The target was an anti-sigma regulatory factor from Bacillales, a serine/threonine protein kinase, and the sequence used may represent a single domain. Its binding site was a largely helical surface on which hydrophobic side chains lay among charged ones.

Target sequence: MNNYEEELKLLVKKADDISRAMDMTDEIANKMGFIHYDRLFLRLVTEEACMNAYEYCQKTNQQGFWICWDHNHKDCLSIFIKHRGKKFAITPMNGTNRGLRGRGLHLIVNLMDYVQVQGCGEYVELVMTKCITQNLKEGIGY

Starting sequence of the 71-residue minibinder: MTIDEVKKLFEKNGYKVNKVVKISFPSDEDPNEIANLFVVISNKDGDEYLIVVEEIGDLKVSVYRKTKVPQ

In silico complex, binder last:
Amino acid sequence: MNNYEEELKLLVKKADDISRAMDMTDEIANKMGFIHYDRLFLRLVTEEACMNAYEYCQKTNQQGFWICWDHNHKDCLSIFIKHRGKKFAITPMNGTNRGLRGRGLHLIVNLMDYVQVQGCGEYVELVMTKCITQNLKEGIGY
Amino acid sequence: MTIDEVKKLFEKNGYKVNKVVKISFPSDEDPNEIANLFVVISNKDGDEYLIVVEEIGDLKVSVYRKTKVPQ
């Protein structure tokens, strides 16, 4: 349990913070043992999700948003992005909602293993999870 | 385009293609049209690149990044 370690989180307010978030994702993924290609995909997905949240915060006069990493599961990395958002944020199955860019949404949904958008009061939270591909004959690559 | 056709296109332009992921979905502008995204990992002149190509009728490069790989 991670009760005694610092929470892995970053307040993203500027474009440089997005680059930092991408580097943190990559460093965490590297330490967890993700293969090279999955590290690149995790960086890309982090960027797309952060850009969407950043643009939304600019439009809605929010100073920034939080990104958090949960790697307590040995094999899975979960990335959380949280900001104030519309209470209408019902997650459509097709992902044509204006809350995410079309390209970004399709990249996130197709490169990650699990994606969920959750509403809680005034906040919306994007949860993205990718699990390590085991290096077995049957489990090699996607 | 197929993954093979995308690989050949990049190879003609001096890239060594290491991986292509093809993502197909109904176009946001016209749900009757299929759009494709290709995520391409390749090398050129000793550098590694991550490139996203959008195919919605025409081809458009929307991401072009030299990657940082601690290796």
């Amino acid at each position: 349990m991670n009760n005694y370690e610092e929470e892995l989180k970053l307040l993203v307010k500027k474009a440089d913070d997005i680059s930092r978030a991408m580097d943190m994702t990559d460093e965490i993924a590297n330490k967890m043992g993700f293969i090279h290609y999955d590290r690149l995909f995790l960086r890309l997905v982090t960027e797309e999700a952060c850009m969407n949240a950043y643009e939304y915060c600019q439009k809605t006069n929010q100073q920034g948003f939080w990104i958090c990493w949960d790697h307590n599961h040995k094999d899975c990395l979960s990335i959380f992005i949280k900001h104030r958002g519309k209470k209408f944020a019902i997650t459509p199955m097709n992902g044509t909602n204006r809350g995410l860019r079309g390209r970004g949404l399709h990249l996130i949904v197709n490169l990650m293993d699990y994606v969920q958008v959750q509403g809680c009061g005034e906040y919306v939270e994007l949860v993205m999870t990718k699990c390590i591909t085991q290096n077995l004959k049957e489990g090699i690559g996607y | 385009m197929t993954i093979d056709e995308v690989k050949k296109l990049f190879e003609k332009n001096g890239y060594k293609v290491n991986k292509v992921v093809k993502i197909s979905f109904p176009s946001d502008e016209d749900p009757n049209e299929i759009a494709n995204l290709f995520v391409v990992i390749s090398n050129k002149d000793g550098d590694e690149y991550l490139i996203v190509v959008e195919e919605i009728g025409d081809l458009k490069v929307s991401v072009y990044r030299k990657t940082k790989v601690p290796q």

No experiments were involved, so all structures and binding effects described here were computational predictions. The binder presented four strands to the site, covering the target's Tyr37, Leu40, Phe41, Leu44 and Leu107 and forming salt bridges with its Glu47 and Arg103. Each candidate carried substitutions in the binder and was compared with the best design so far, called the reference.

The first candidate combined E48Y and V69Q. The binder's Glu48, on strand 3, had hydrogen-bonded to the target's His36, while Val69, in a loop, had no persistent partner. The modelled interaction became much weaker. No reliable pose emerged, so neither substitution could be singled out.

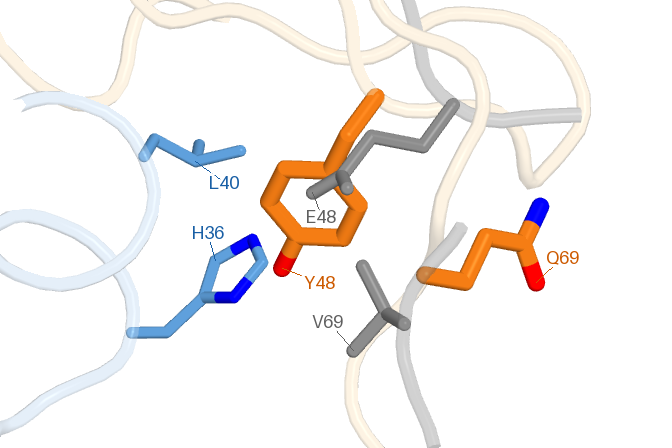
E48Y and V69Q near target His36 and Leu40, with old side chains in gray, new ones in orange and target residues in blue. The close-ups each come from a single predicted structure, whose polar contacts are dashed; some don't hold up in repeat predictions, and the text doesn't count them.

E48V changed the same His36-binding residue, together with V52A on strand 3, where valine had grazed the target's Leu44 and Arg103. This pair weakened the modelled interaction. The binder shifted, its Val48 found no partner and its Ala52 only brushed target Leu107. Valine cannot replace a carboxylate's hydrogen bond, which may have contributed.

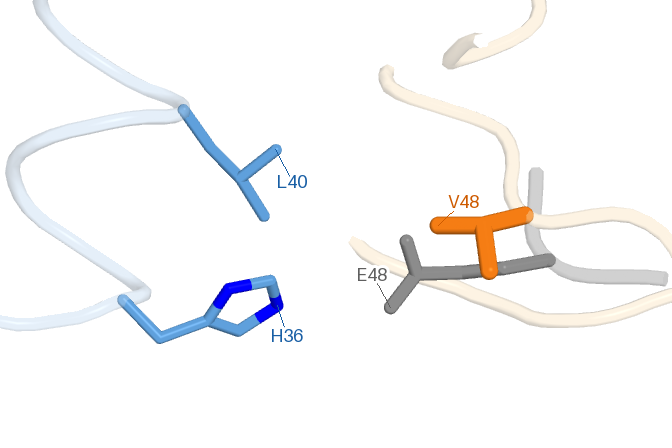
E48V beside target His36 and Leu40.

Next came S27D, at a loop serine without steady contacts, and T67L, at a strand 4 threonine resting on the target's Leu40. The modelled interaction grew stronger, and this candidate became the reference. In a shifted pose, the binder's Asp27 and Asp28 both formed salt bridges with target Arg103, while its Leu67 met target Met22 and Leu44. Added charge pairing and hydrophobic burial probably outweighed the lost bridge from binder Arg65 to target Glu47.

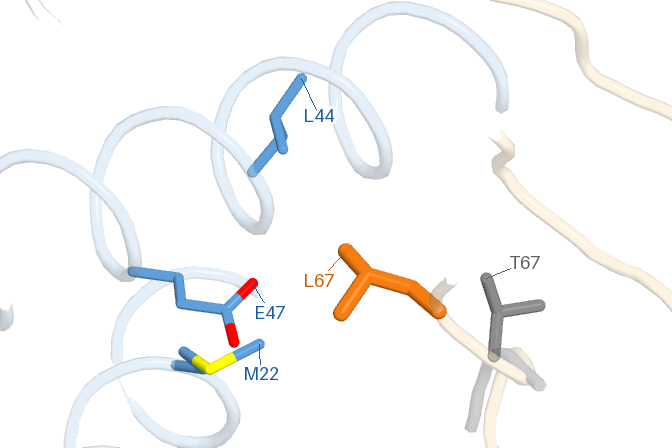
T67L with target Met22, Leu44 and Glu47, the old binder superimposed on the new pose.

L50R, Y64I and V69T were then tried together. The binder's Leu50, on strand 3, had covered target Leu40 and Leu44, and its Val69 now touched Leu40 too. Its Tyr64, on strand 4, had lain against target Glu48, Leu100, Arg103 and Leu107, hydrogen-bonding to Glu48 and the backbone of Leu100 and Gly104. The modelled interaction weakened sharply, and the binder could not be placed with confidence. Burying a charge among leucines and removing the tyrosine's hydroxyl were both plausible causes.

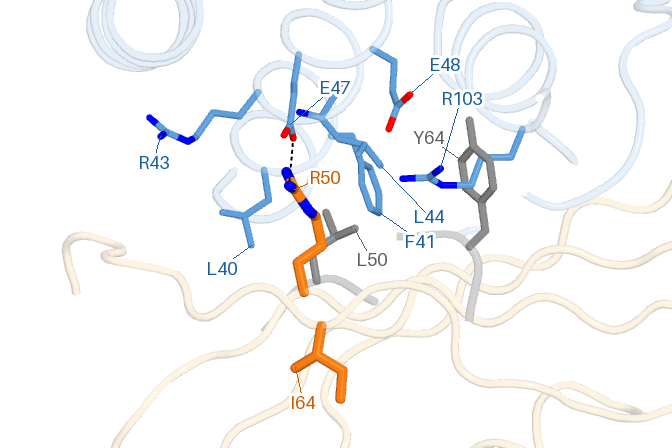
L50R and Y64I among target Leu40, Leu44, Glu48 and Arg103.

L50Y altered the same leucine, alongside I56S at a strand 3 residue that had skimmed the target's Arg98 and Arg103. The result was a much weaker modelled interaction. The binder's Tyr50 touched target Arg43 and Leu44 but not Leu40, its Ser56 touched nothing steadily, and its Asp27 lost its salt bridge. The ring may have fitted poorly where leucine had sat.

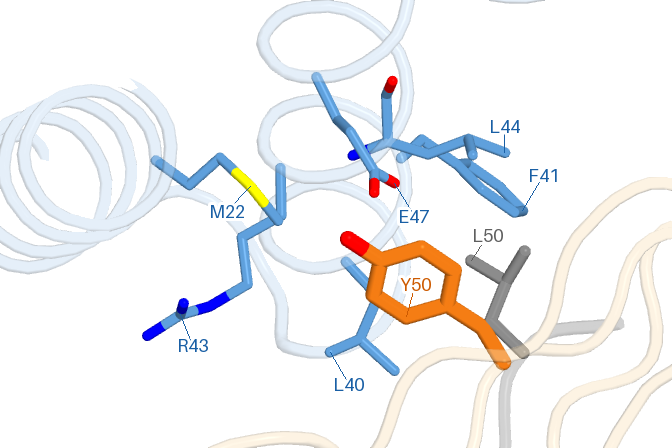
L50Y near target Leu40, Arg43 and Leu44.

F25L and L37A reduced two hydrophobic side chains. The binder's Phe25, on strand 1, had contacted target Arg103 and His106, and its Leu37, on strand 2, had contacted Arg103 and Leu107. The modelled interaction was weaker. Leu25 reached the target's His106 and Leu107, but Ala37 reached nothing, suggesting that thinner packing around Arg103 was costly.

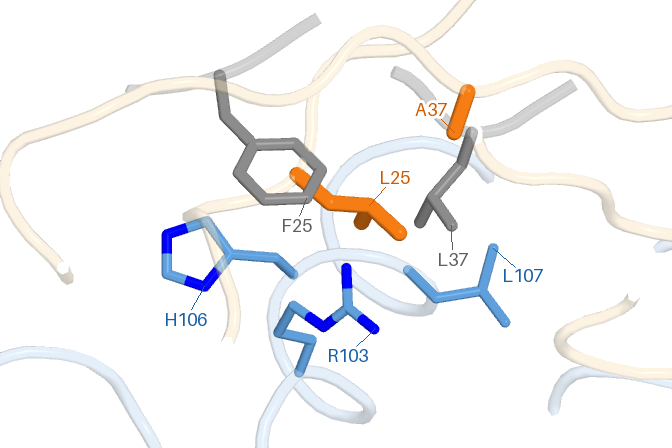
F25L and L37A with target Arg103, His106 and Leu107, the old binder overlaid on the new pose.

Another candidate carried D27F, E54W and P70V. The binder's Asp27 and its strand 3 Glu54 had both paired with target Arg103, and its loop residue Pro70 had touched target Arg43. Together these made the modelled interaction weaker. Of the new residues, only Trp54 kept a contact, lying against Arg103. Binder Asp28 also lost its bridge, so packing apparently could not replace the charge pairing.

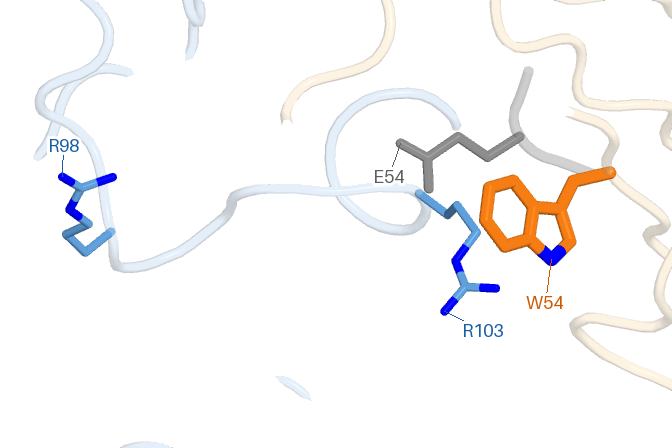
E54W beside target Arg98 and Arg103.

D27N, D28P and I56T changed both loop aspartates that paired with target Arg103, along with the isoleucine that grazed it. Binder Asp28 had also made a backbone hydrogen bond to target Gly95. The modelled interaction was essentially unchanged, and the reference was kept. None of the new residues made steady contacts. The loop's salt bridges were evidently dispensable in this combination, for reasons the contacts did not reveal.

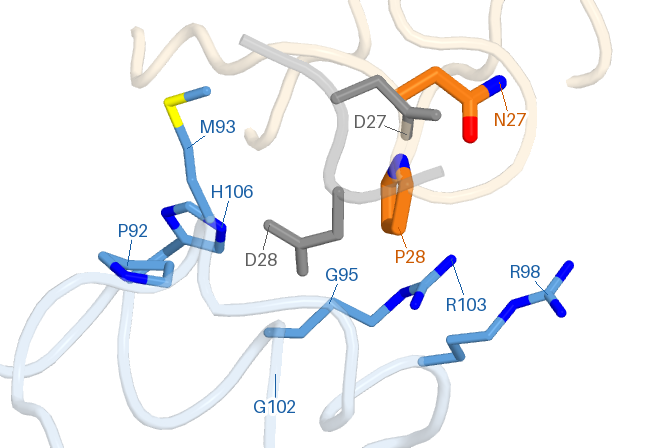
D28P and D27N near target Gly95, Arg98 and Arg103.

D28G removed that same Asp28 side chain, while L67G removed the leucine lying on the target's Met22 and Leu44. A large weakening of the modelled interaction followed. Neither glycine held a contact, the pose moved, and binder Tyr64 separated from target Glu48 and Arg103. Since proline had been tolerated at position 28, lost packing at 67 or glycine's flexibility seemed likelier causes than lost charge alone.

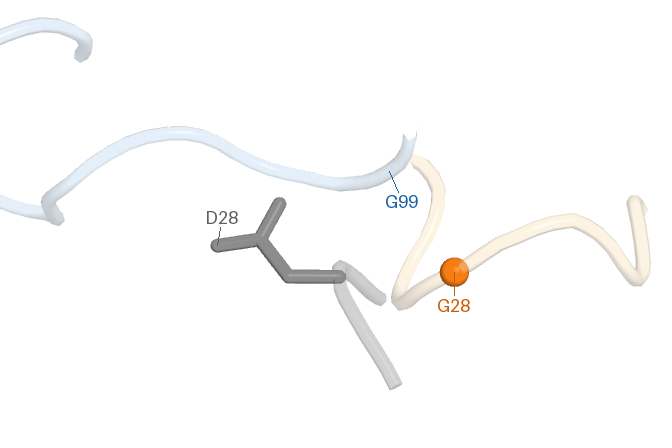
D28G near target Gly99, with the old binder laid over the new pose.

In the reference, the binder's loop residue Glu29 paired with target Arg98, and its Val52 sat against target Leu44 and Leu107. With E29H and V52Y, the modelled interaction became far weaker. No dependable pose was found. Tyrosine may have crowded the space between the leucines, although the acidic partner of Arg98 was removed at the same time.

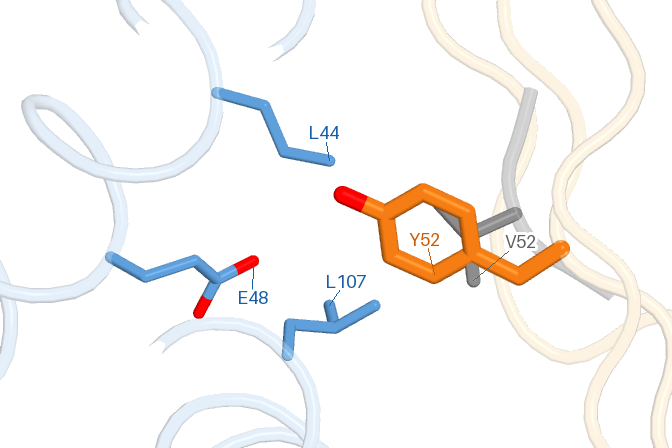
V52Y with target Leu44, Glu48 and Leu107.

K19L replaced a strand 1 lysine lying across the target's Tyr37 and Phe41, and V63L replaced a strand 4 valine with no regular target contact. The modelled interaction strengthened, and both were carried into a new reference. Binder Leu19 touched Tyr37, while Leu63 stayed clear of the target. An uncharged side chain may have suited the aromatic patch, but the contacts, which did not increase, left the gain unexplained.

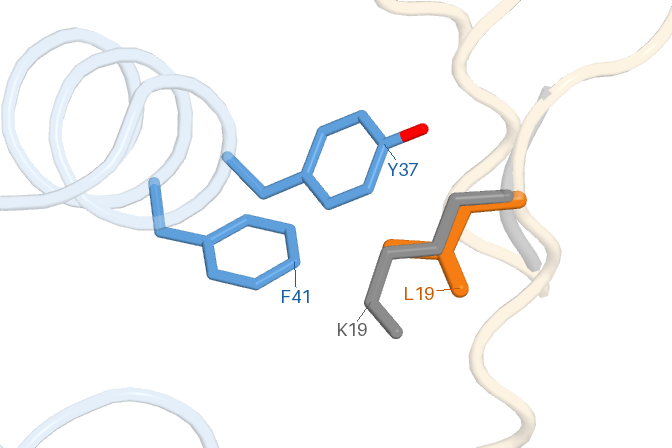
K19L beside target Tyr37 and Phe41.

F25Y, A35E and E54R all bordered the target's Arg103. The binder's Phe25 had touched it and His106, Ala35 on strand 2 had grazed it, and Glu54 had formed a salt bridge with it. The modelled interaction held about level, so the reference stood. Tyr25 retained only His106, Arg54 brought like charges together, and the binder's loop aspartates lost their bridges. Glu35, however, formed a new one with Arg103, which may have compensated.

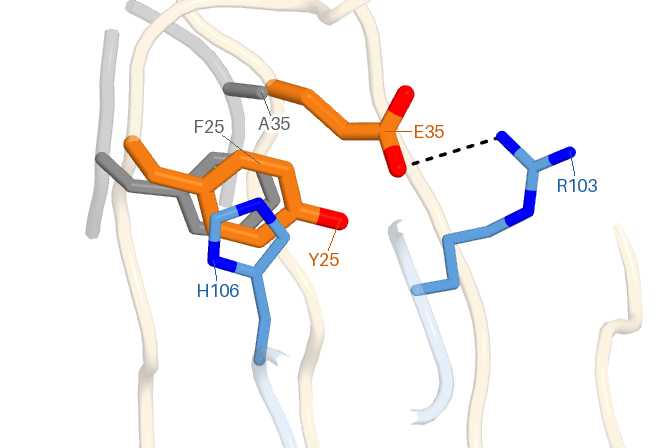
F25Y and A35E near target Arg103 and His106.

V21A, I41R and I56L followed. The binder's Ile41, on strand 2, had nestled among target Tyr37, Leu40 and Phe41, whereas Val21 and Ile56 had only brushed target Phe41 and Arg103, respectively. The modelled interaction was greatly weakened, with no trustworthy pose. A charged arginine in the hydrophobic cluster was the most likely cause, though it was not tested alone.

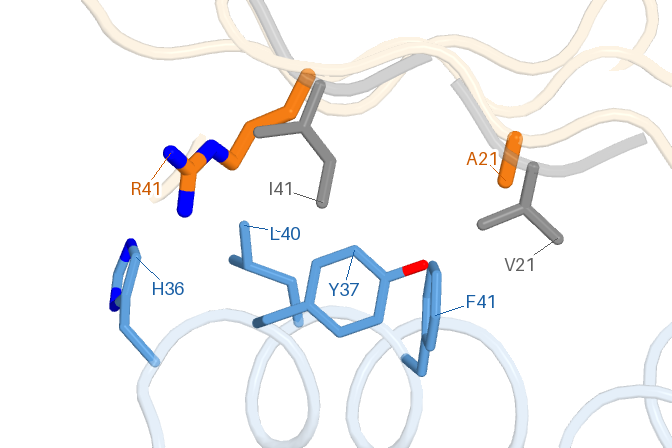
I41R and V21A with target Tyr37, Leu40 and Phe41.

E33L and S42A changed loop and strand 2 residues without lasting target contacts, while L67H changed the leucine against target Met22 and Leu44. This combination gave a stronger modelled interaction and became the reference. Binder His67 lay against target Glu47 and hydrogen-bonded to it, a plausible benefit of a polar ring at the edge of the hydrophobic patch. Leu33 and Ala42 remained off the interface but could have acted through the binder's fold.

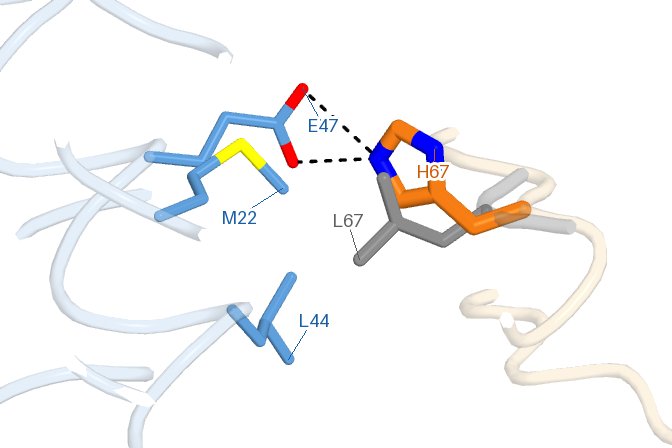
L67H with target Met22, Leu44 and Glu47.

H67M then replaced that partner of target Glu47, accompanied by T2S and L59G in loops that made no steady contact. There was no clear change in the modelled interaction, and the reference was retained. Binder Met67 rested on target Arg43, Val52 regained target Leu107, and the new loop residues stayed unengaged. The histidine's hydrogen bond therefore appeared replaceable by packing.

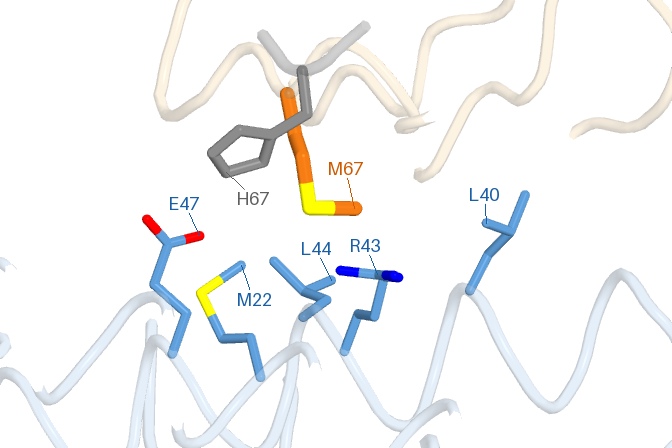
H67M near target Arg43, Leu44 and Glu47.

A further candidate combined I23L, D28N and E54A. The binder's Ile23, on strand 1, had touched target Leu107, Asn110 and Leu111. Its Asp28 and Glu54 had paired with target Arg103, and Asp28 had also hydrogen-bonded to His106 and the Gly102 backbone. The modelled interaction came out much weaker. Leu23 no longer reached Leu111, and Asn28 and Ala54 made only glancing contacts. Removing both acids without supplying another probably mattered, since changes at either position had been tolerated in other combinations.

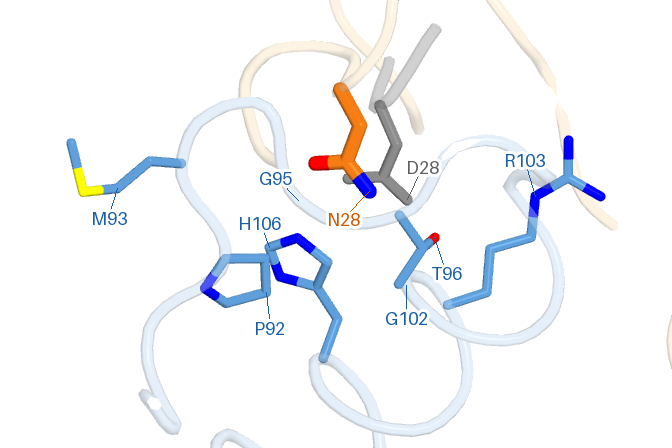
D28N near target Gly102, Arg103 and His106.

L37R and R65L exchanged hydrophobic and charged character at two positions. The binder's Leu37 had lain against target Arg103 and Leu107, and its Arg65, on strand 4, had paired with target Glu48. The pair left the modelled interaction far weaker. Arg37 hydrogen-bonded to the backbone of Arg103 but brought a positive charge close to it, while Leu65 touched target Leu44. Repulsion and the lost salt bridge may both have contributed.

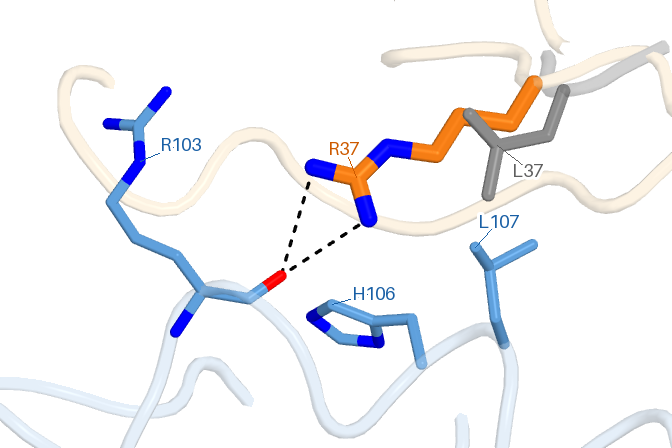
L37R with target Arg103, His106 and Leu107.

F25L was tried again, now with L50M, changing the binder residues that covered target Arg103 and His106, and target Leu40 and Leu44, respectively. The modelled interaction weakened markedly. Met50 kept both leucine contacts, but Leu25 held only His106, to which binder Asp28 lost its hydrogen bond. Such conservative changes suggested sensitivity to side-chain shape, although the contacts did not fully explain so large an effect.

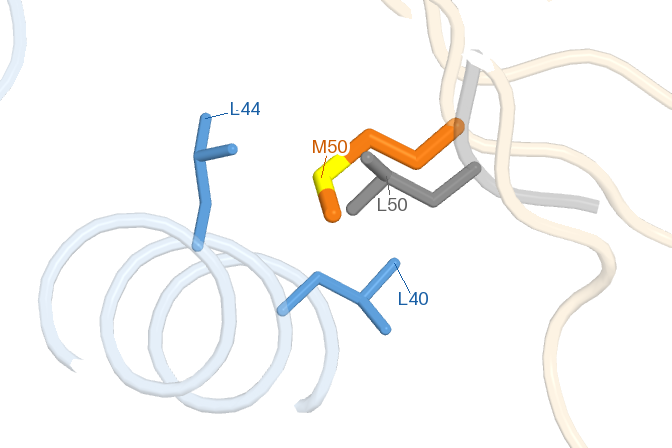
L50M beside target Leu40 and Leu44.

E48S and V69L altered the binder's hydrogen-bonding partner for target His36 and the valine resting on target Leu40. A weaker modelled interaction resulted. Leu69 preserved the Leu40 contact, whereas Ser48 made none, probably being too short to reach His36.

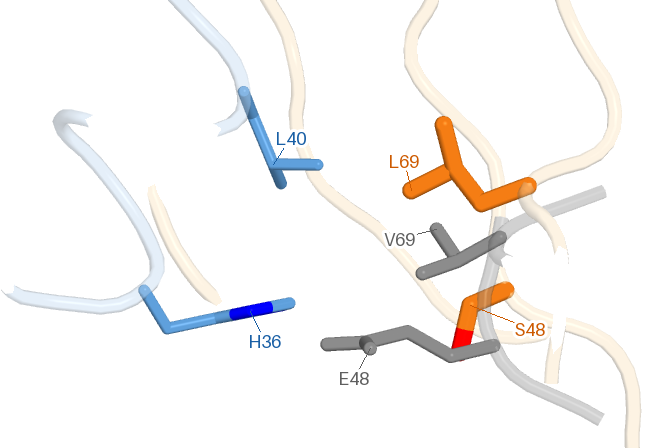
V69L and E48S near target His36 and Leu40.

The best design overall was the reference established by E33L, S42A and L67H. It differed from the start by K19L, S27D, E33L, S42A, V63L and T67H, and had a confidently predicted interface and a much stronger modelled interaction.

Final sequence: MTIDEVKKLFEKNGYKVNLVVKISFPDDEDPNLIANLFVVIANKDGDEYLIVVEEIGDLKVSLYRKHKVPQ

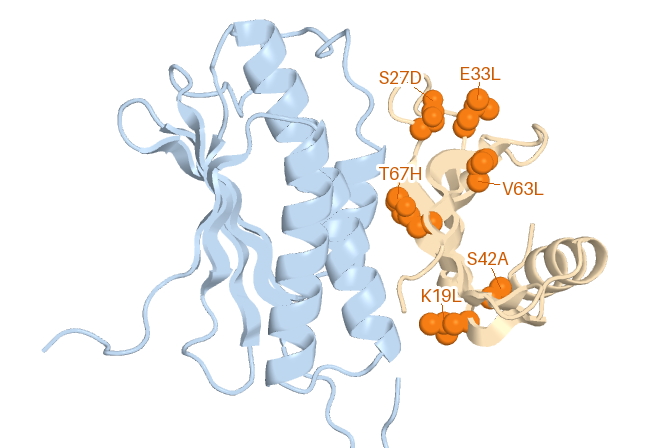
The final complex, with the target in pale blue, the binder in pale orange and side chains differing from the start as orange spheres.

The predictions favored a hydrophobic sheet face bordered by matched polar groups, although no substitution was tested alone. On the binder, Leu19, Val39, Ile41, Leu50 and Val52 covered the target's Tyr37, Leu40, Phe41 and Leu44, while Ile23, Phe25 and Leu37 covered the region from its Arg103 to Leu111. Every candidate that replaced Leu50 had a much weaker modelled interaction. Arginine at binder position 37, 41 or 50, tyrosine at 52 and leucine at 25 appeared only in disfavored candidates.

Around this core, the predictions favored acidic partners for target Arg103, supplied by binder positions 27, 28 and 54, with 35 a possible alternative. They also favored keeping binder Glu48 against target His36, and binder Tyr64 and Arg65 against target Glu48. Position 67 accepted leucine, histidine or methionine, so a substantial side chain seemed more important there than any single bond. The changes to avoid were those that buried charge in the hydrophobic face, altered its close fit, put glycine at contact positions or stripped away the acids around Arg103 too extensively.